Client: The target is an HTH iclR-type domain-containing protein from Archaea.

Target sequence: MGFPSAVDPRPMNRLDSLLELLSDGEWHRIADLSARLRLPEPRLKTILLFLSEHGFVQYRESEGSVKIQSELKALMEM

Starting nanobody sequence: QVQLVESGGGLVQAGGSLRLSCAASGFGVLLLSVHWYRQAPGKEREWVAAIKIPTGTTHYADSVKGRFTISRDNAKNTVYLQMNSLKPEDTAVYYCNVLVLDPDLDLLNYWGQGTQVTVSS

The predicted pose of the binder on its target:
Amino acid sequence: MGFPSAVDPRPMNRLDSLLELLSDGEWHRIADLSARLRLPEPRLKTILLFLSEHGFVQYRESEGSVKIQSELKALMEM
Amino acid sequence: QVQLVESGGGLVQAGGSLRLSCAASGFGVLLLSVHWYRQAPGKEREWVAAIKIPTGTTHYADSVKGRFTISRDNAKNTVYLQMNSLKPEDTAVYYCNVLVLDPDLDLLNYWGQGTQVTVSS
């Protein structure tokens, strides 16, 4: 039996968390994102490289950092 | 879970036009790219066109370049394939394929059921 619910407060999923962490438009170290998302760095790097290839983020390998594309940040705020 | 709704197929005379639609919806996914493929009877499925969602960058197979245009609406939920100057050799089942990033950060592909395009001479 279900109960009537005005709100189903789901925990923020990893995708939403990643997008929120990147939403300030600043550079973030992958190690910091890995810790906050509780994802192993190699898995997160694979995902971020793929997002970079598709134009969602900029990926700076020499520093191990990533930033949301500024064009997409503006679109996300609309 | 992603839902795909393809539409716009039909019967058209050579030289005519059709617009196919691929409406993708899914709770909590990030849509990365949309592709159109087609398969004629007795042939292998072939890639037709693609659009990368964040940049709007488009790509086309040589056989359709200049005649077909892939686009999306501003709401990011529907991708179109405008097919002009249709030829009998364009007759095929057209499939939409979407690439998404799901809530657990997994990359997944989804395929539509296909829509028939028949071009009569």

Consultant: Every structure and binding outcome here comes from computational prediction, not measurement.

Client: Numbering each chain sequentially, what happens with binder substitutions T to L at position 55 and D to E at position 104?

Consultant: Computed binding holds about level, so the starting design remains the incumbent. In CDR2, L55 rests against target E71, whereas threonine grazes H54 and G55. In CDR3, position 104 hydrogen-bonds to target R43 through its backbone, which either residue can supply.

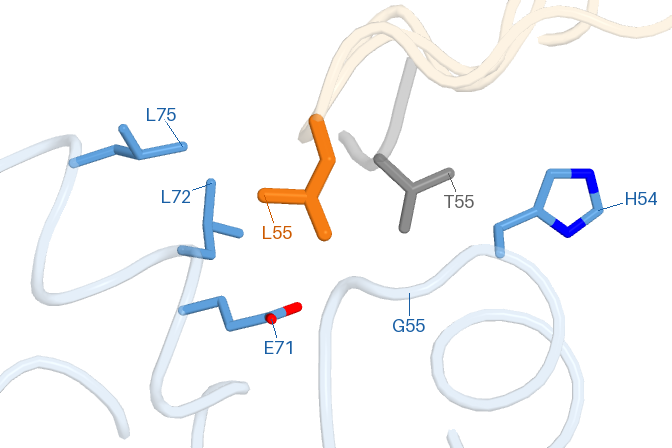
T to L at position 55, old side chain gray and new orange, with target H54, G55 and E71 in blue. Dashes in these pictures mark polar contacts in a single prediction; the description keeps to bonds found in a majority of the models.

Client: What about P to N at position 54 and L to F at position 107?

Consultant: Computed binding goes up, making this variant the incumbent. N54 keeps proline's contact with target F56 and adds a hydrogen bond to the G55 backbone. The larger F107 reaches target I47 as well as F50. Either substitution could be responsible.

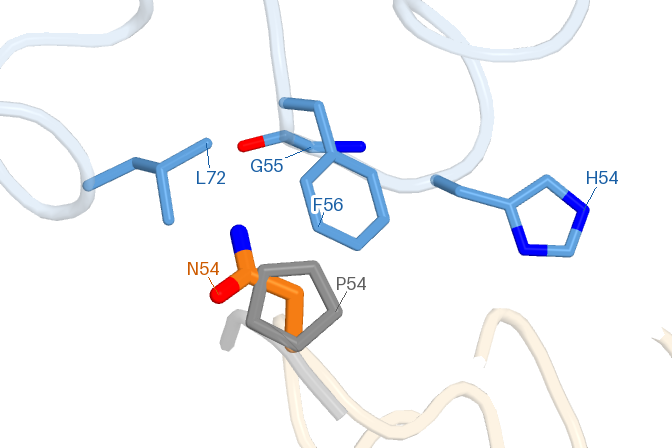
P to N at position 54, beside target G55 and F56.

Client: And K to Q at position 52 with L to Y at position 105?

Consultant: The predicted effect is strongly negative, and no reliable binding arrangement emerges. In the incumbent, K52 lies against target H54, while L105 nestles among target R14, L15, L18 and I47. Tyrosine may be too bulky there, though losing lysine could also matter.

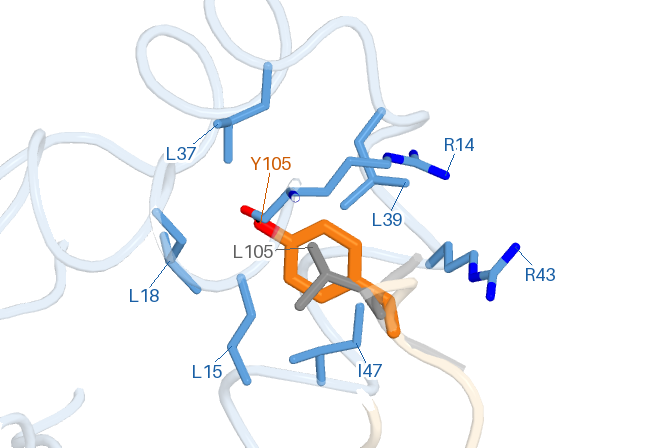
L to Y at position 105, among target R14, L15, L18 and I47.

Client: How about N to L at position 54 and F to L at position 107?

Consultant: Computed binding goes down. The binder shifts, position 54 loses its hydrogen bond to target G55, and position 107 no longer reaches target I47.

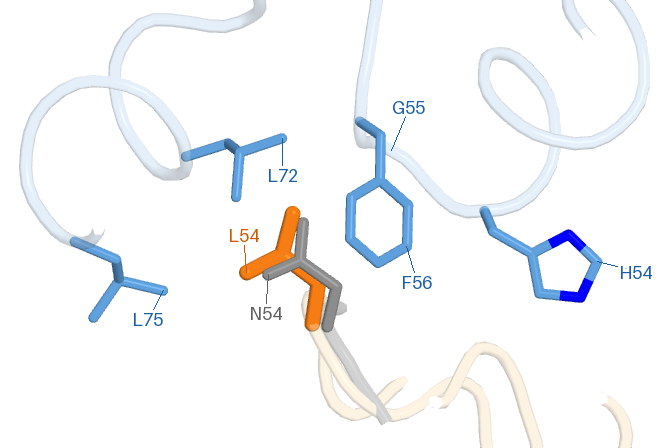
N to L at position 54, near target G55 and F56.

Client: What follows from L to R at position 31 and L to V at position 108?

Consultant: The predicted effect is positive, and both substitutions join the incumbent. The contacts do not explain why: position 31 in CDR1 only brushes target F56 either way, and position 108 has no stable partner.

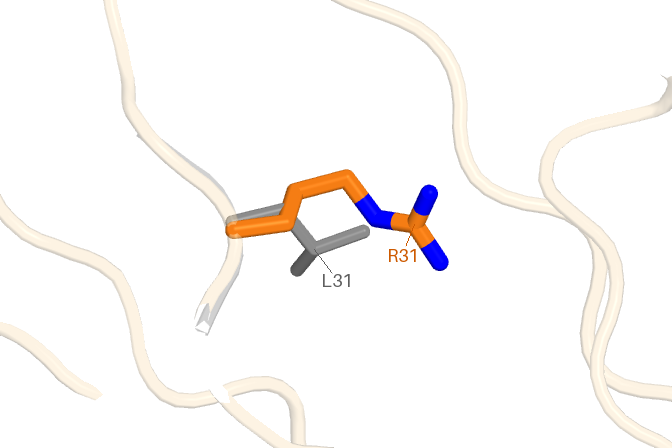
L to R at position 31, with no target residue close enough to draw.

Client: And L to T at position 30 with D to E at position 104?

Consultant: Computed binding goes down sharply. Yet T30 still touches target F56, and E104 keeps the backbone bond to target R43. Since an earlier variant tolerates E104, the likelier cause is putting small, polar threonine against a hydrophobic surface.

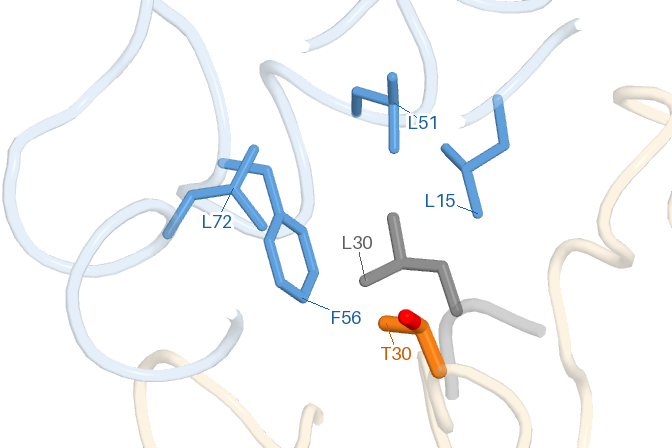
L to T at position 30, near target L15 and F56.

Client: What about S to N at position 33 and N to R at position 54?

Consultant: The predicted effect is negative. N33 gains a hydrogen bond to target H54, while R54 keeps the bond to target G55 and adds a salt bridge with E71, so these contacts leave the decline unexplained.

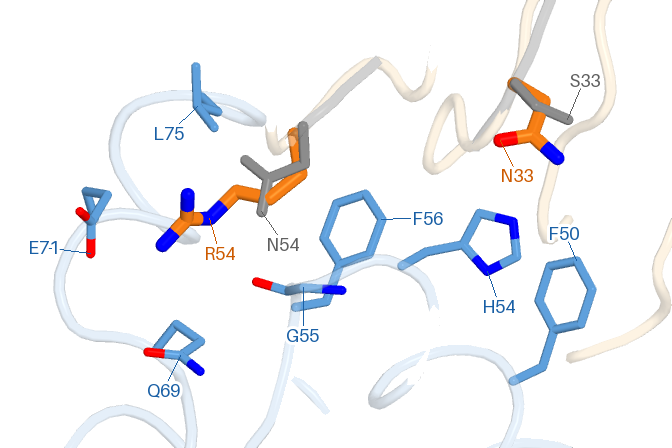
S to N at position 33 and N to R at position 54, with target H54, G55 and E71.

Client: How do L to G at position 30 and P to T at position 103 fare?

Consultant: Computed binding goes far down. Glycine has no side chain to replace leucine's contact with target F56. T103 preserves proline's contact with target N13 and its backbone bonds to R14 and L15, so suspicion falls on position 30.

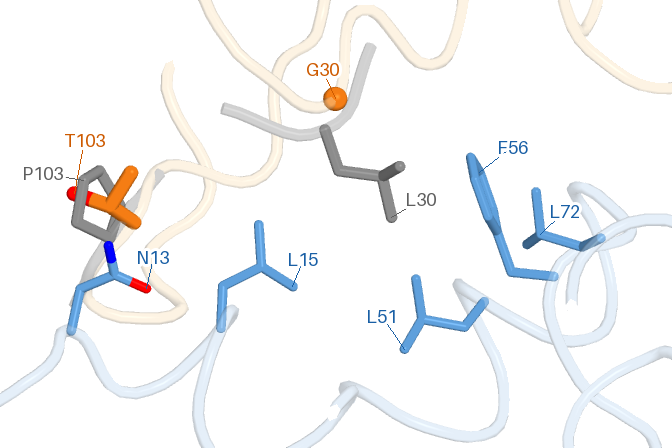
L to G at position 30 and P to T at position 103, with target N13, L15 and F56.

Client: What do N to L at position 54 and F to L at position 107 do in the present incumbent?

Consultant: Again, the predicted effect is negative. The leucines keep touching target F56 and F50, respectively, but give up the G55 hydrogen bond and the I47 contact.

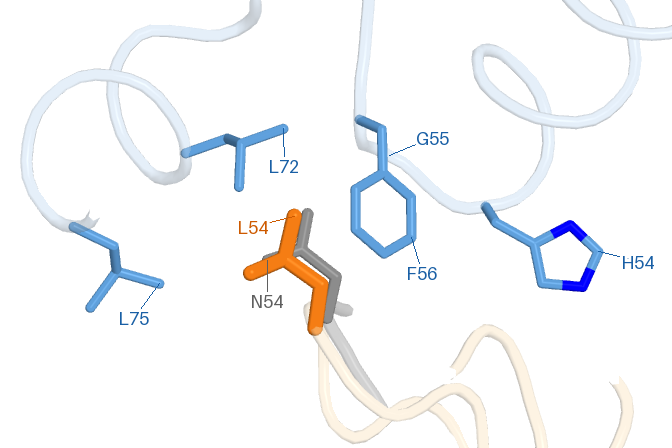
N to L at position 54, beside target G55 and F56.

Client: And N to I at position 54 with T to I at position 55?

Consultant: Computed binding is essentially unchanged, and the incumbent stays. I54 cannot hydrogen-bond to target G55 through its side chain, but I55 settles against target H54, which threonine only skims. The added packing may offset the lost bond.

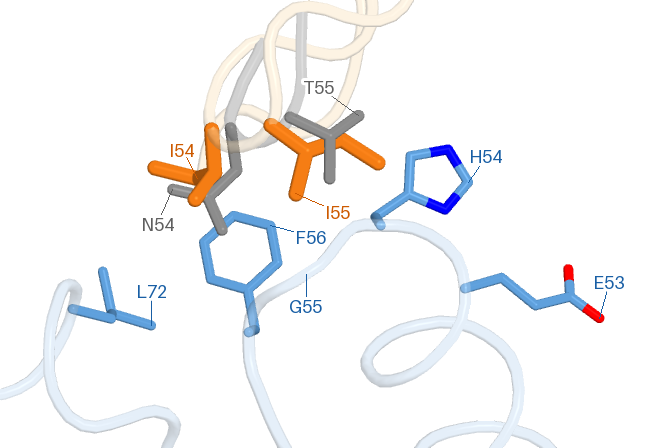
N to I at position 54 and T to I at position 55, with target H54, G55 and F56.

Client: What about L to K at position 105 and F to Y at position 107?

Consultant: The predicted effect is heavily negative, and the variant cannot be placed with confidence. The incumbent's L105 and F107 cover target L15, I47 and F50, a greasy helical surface that may accommodate a charge or hydroxyl poorly.

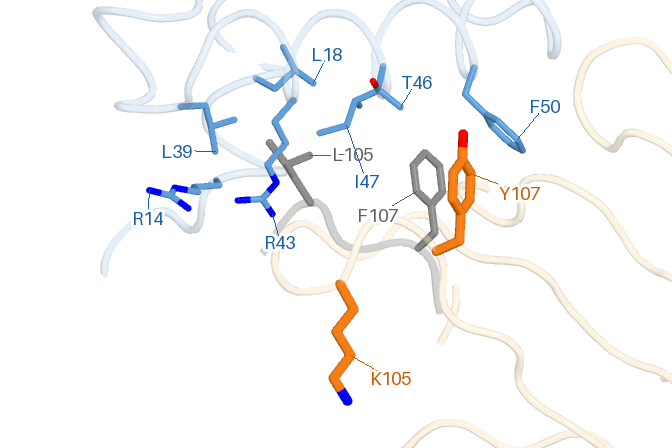
L to K at position 105 and F to Y at position 107, overlaid on the incumbent's pose near target I47 and F50.

Client: How about S to E at position 33, V to A at position 34 and I to L at position 53?

Consultant: Computed binding goes up, and all three enter the incumbent. E33 lies against target H54 and hydrogen-bonds to it, where the shorter serine hardly reaches. A34 makes no lasting contact, and L53 just grazes target L75. Elsewhere, binder L30 gains target L72 and L75, and binder R31 forms a backbone-to-backbone bond with L75. CDR1 may be better seated, but no single substitution can take the credit.

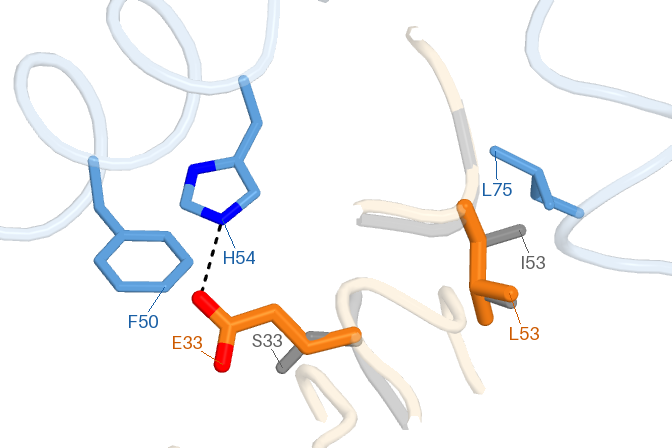
S to E at position 33 and I to L at position 53, with target F50, H54 and L75.

Client: And G to T at position 28, L to Y at position 101 and F to M at position 107?

Consultant: Computed binding goes down steeply, leaving no trustworthy pose. In the incumbent, G28 scarcely meets the target, while L101 and F107 share target I47. Tyrosine might crowd that spot and methionine lacks the flat ring, but the cause is unresolved.

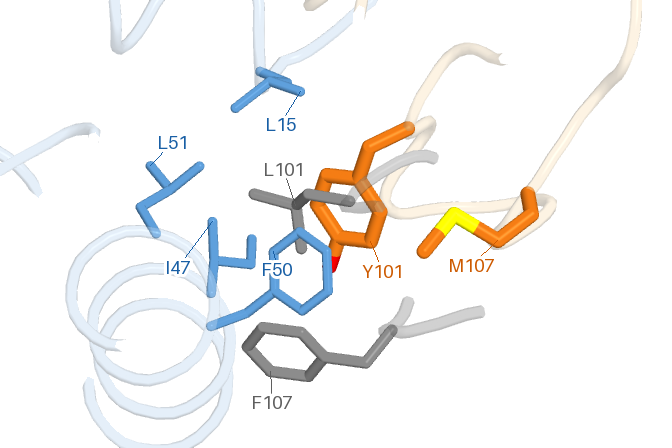
L to Y at position 101 and F to M at position 107, near target I47 and F50.

Client: What comes of E to D at position 33 and N to P at position 54?

Consultant: The predicted effect is negative. D33 still bonds to target H54, but proline, lacking a donor, forfeits asparagine's hydrogen bonds to target H54, G55 and S70. Binder L30 and R31 also lose target L75, which may contribute.

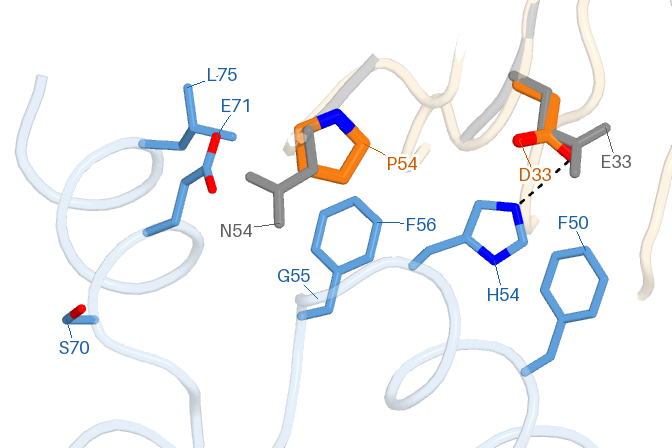
E to D at position 33 and N to P at position 54, with target H54, G55 and S70.

Client: What about L to F at position 30, R to W at position 31 and D to I at position 102?

Consultant: Computed binding goes down a long way. F30 trades target L72, L75 and M76 for L19 and L51. W31 loses arginine's hold on target A74, L75 and M78, and binder N54 loses bonds too. Position 102 stays marginal, so disruption of CDR1 seems likelier to blame.

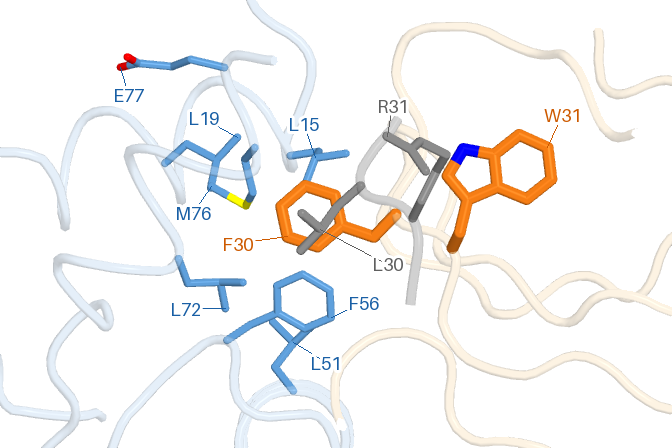
L to F at position 30 and R to W at position 31, with target L19, L51 and F56.

Client: And F to Y at position 27, L to F at position 30 and D to N at position 104?

Consultant: Here the predicted effect is negative. Position 27 remains peripheral, F30 adds target L51, and N104 adds a hydrogen bond to target R14. However, binder R31 loses target L75, perhaps because the bulkier F30 displaces the loop.

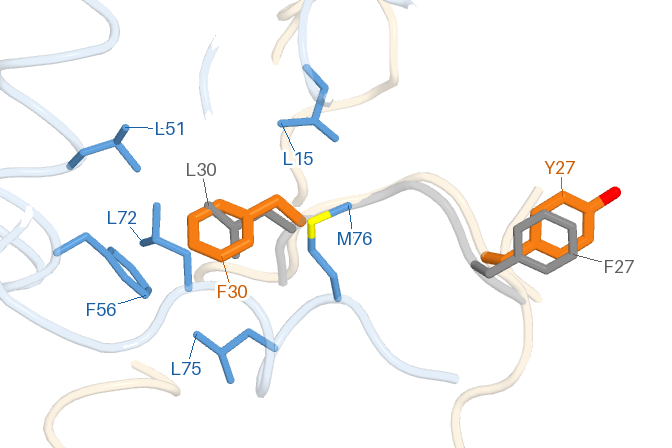
F to Y at position 27 and L to F at position 30, with target L51, L75 and M76.

Client: How about E to S at position 33 and N to P at position 54?

Consultant: Computed binding goes down. S33 loses the hydrogen bond to target H54, and P54 retains only target F56. Binder L30 also parts from target L72, L75 and M76, suggesting that these neighbouring contacts support one another.

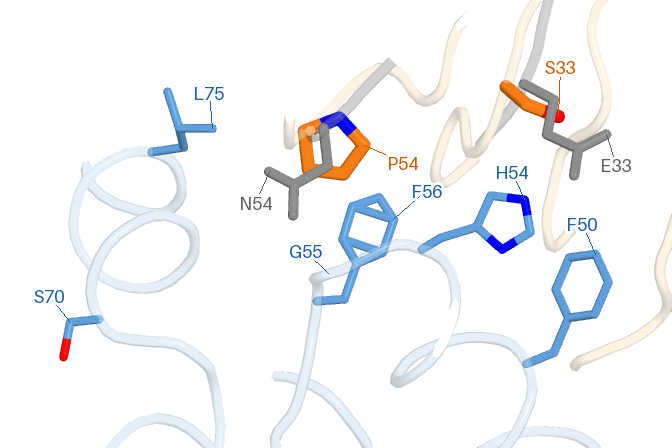
E to S at position 33 and N to P at position 54, with target H54, F56 and S70.

Client: Which design is best overall?

Consultant: The incumbent carrying R31, E33, A34, L53, N54, F107 and V108. Its computed binding is far above the starting design's, and its interface is confidently predicted.

Final sequence: QVQLVESGGGLVQAGGSLRLSCAASGFGVLRLEAHWYRQAPGKEREWVAAIKLNTGTTHYADSVKGRFTISRDNAKNTVYLQMNSLKPEDTAVYYCNVLVLDPDLDFVNYWGQGTQVTVSS

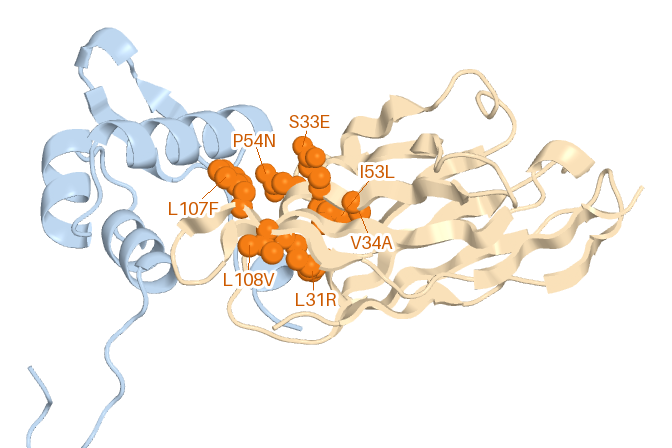
The final complex, target pale blue and binder pale orange, with side chains that differ from the start as orange spheres.

Client: What does this target want from a binder?

Consultant: The predictions favor hydrophobic side chains on its helices: binder L32, L99, L101, L105 and aromatic F107 together cover target L15, I47 and F50. Alongside them, the backbone of binder positions 103 to 105 bonds to target R14, L15 and R43, and acidic binder D106 pairs with R43. Leucine suits binder position 30, against target F56, L72, L75 and M76.

They also favor well-placed polar groups: binder R31 at the target's A74 and L75 backbone, E33 at target H54, and N54 at target H54, G55 and S70, although isoleucines at 54 and 55 together are tolerated in an earlier incumbent.

They argue against shrinking or enlarging L30, placing tyrosine at 101 or 105 or lysine at 105, and replacing F107. Each warning comes from combined substitutions, and extra contacts alone do not guarantee better predicted binding.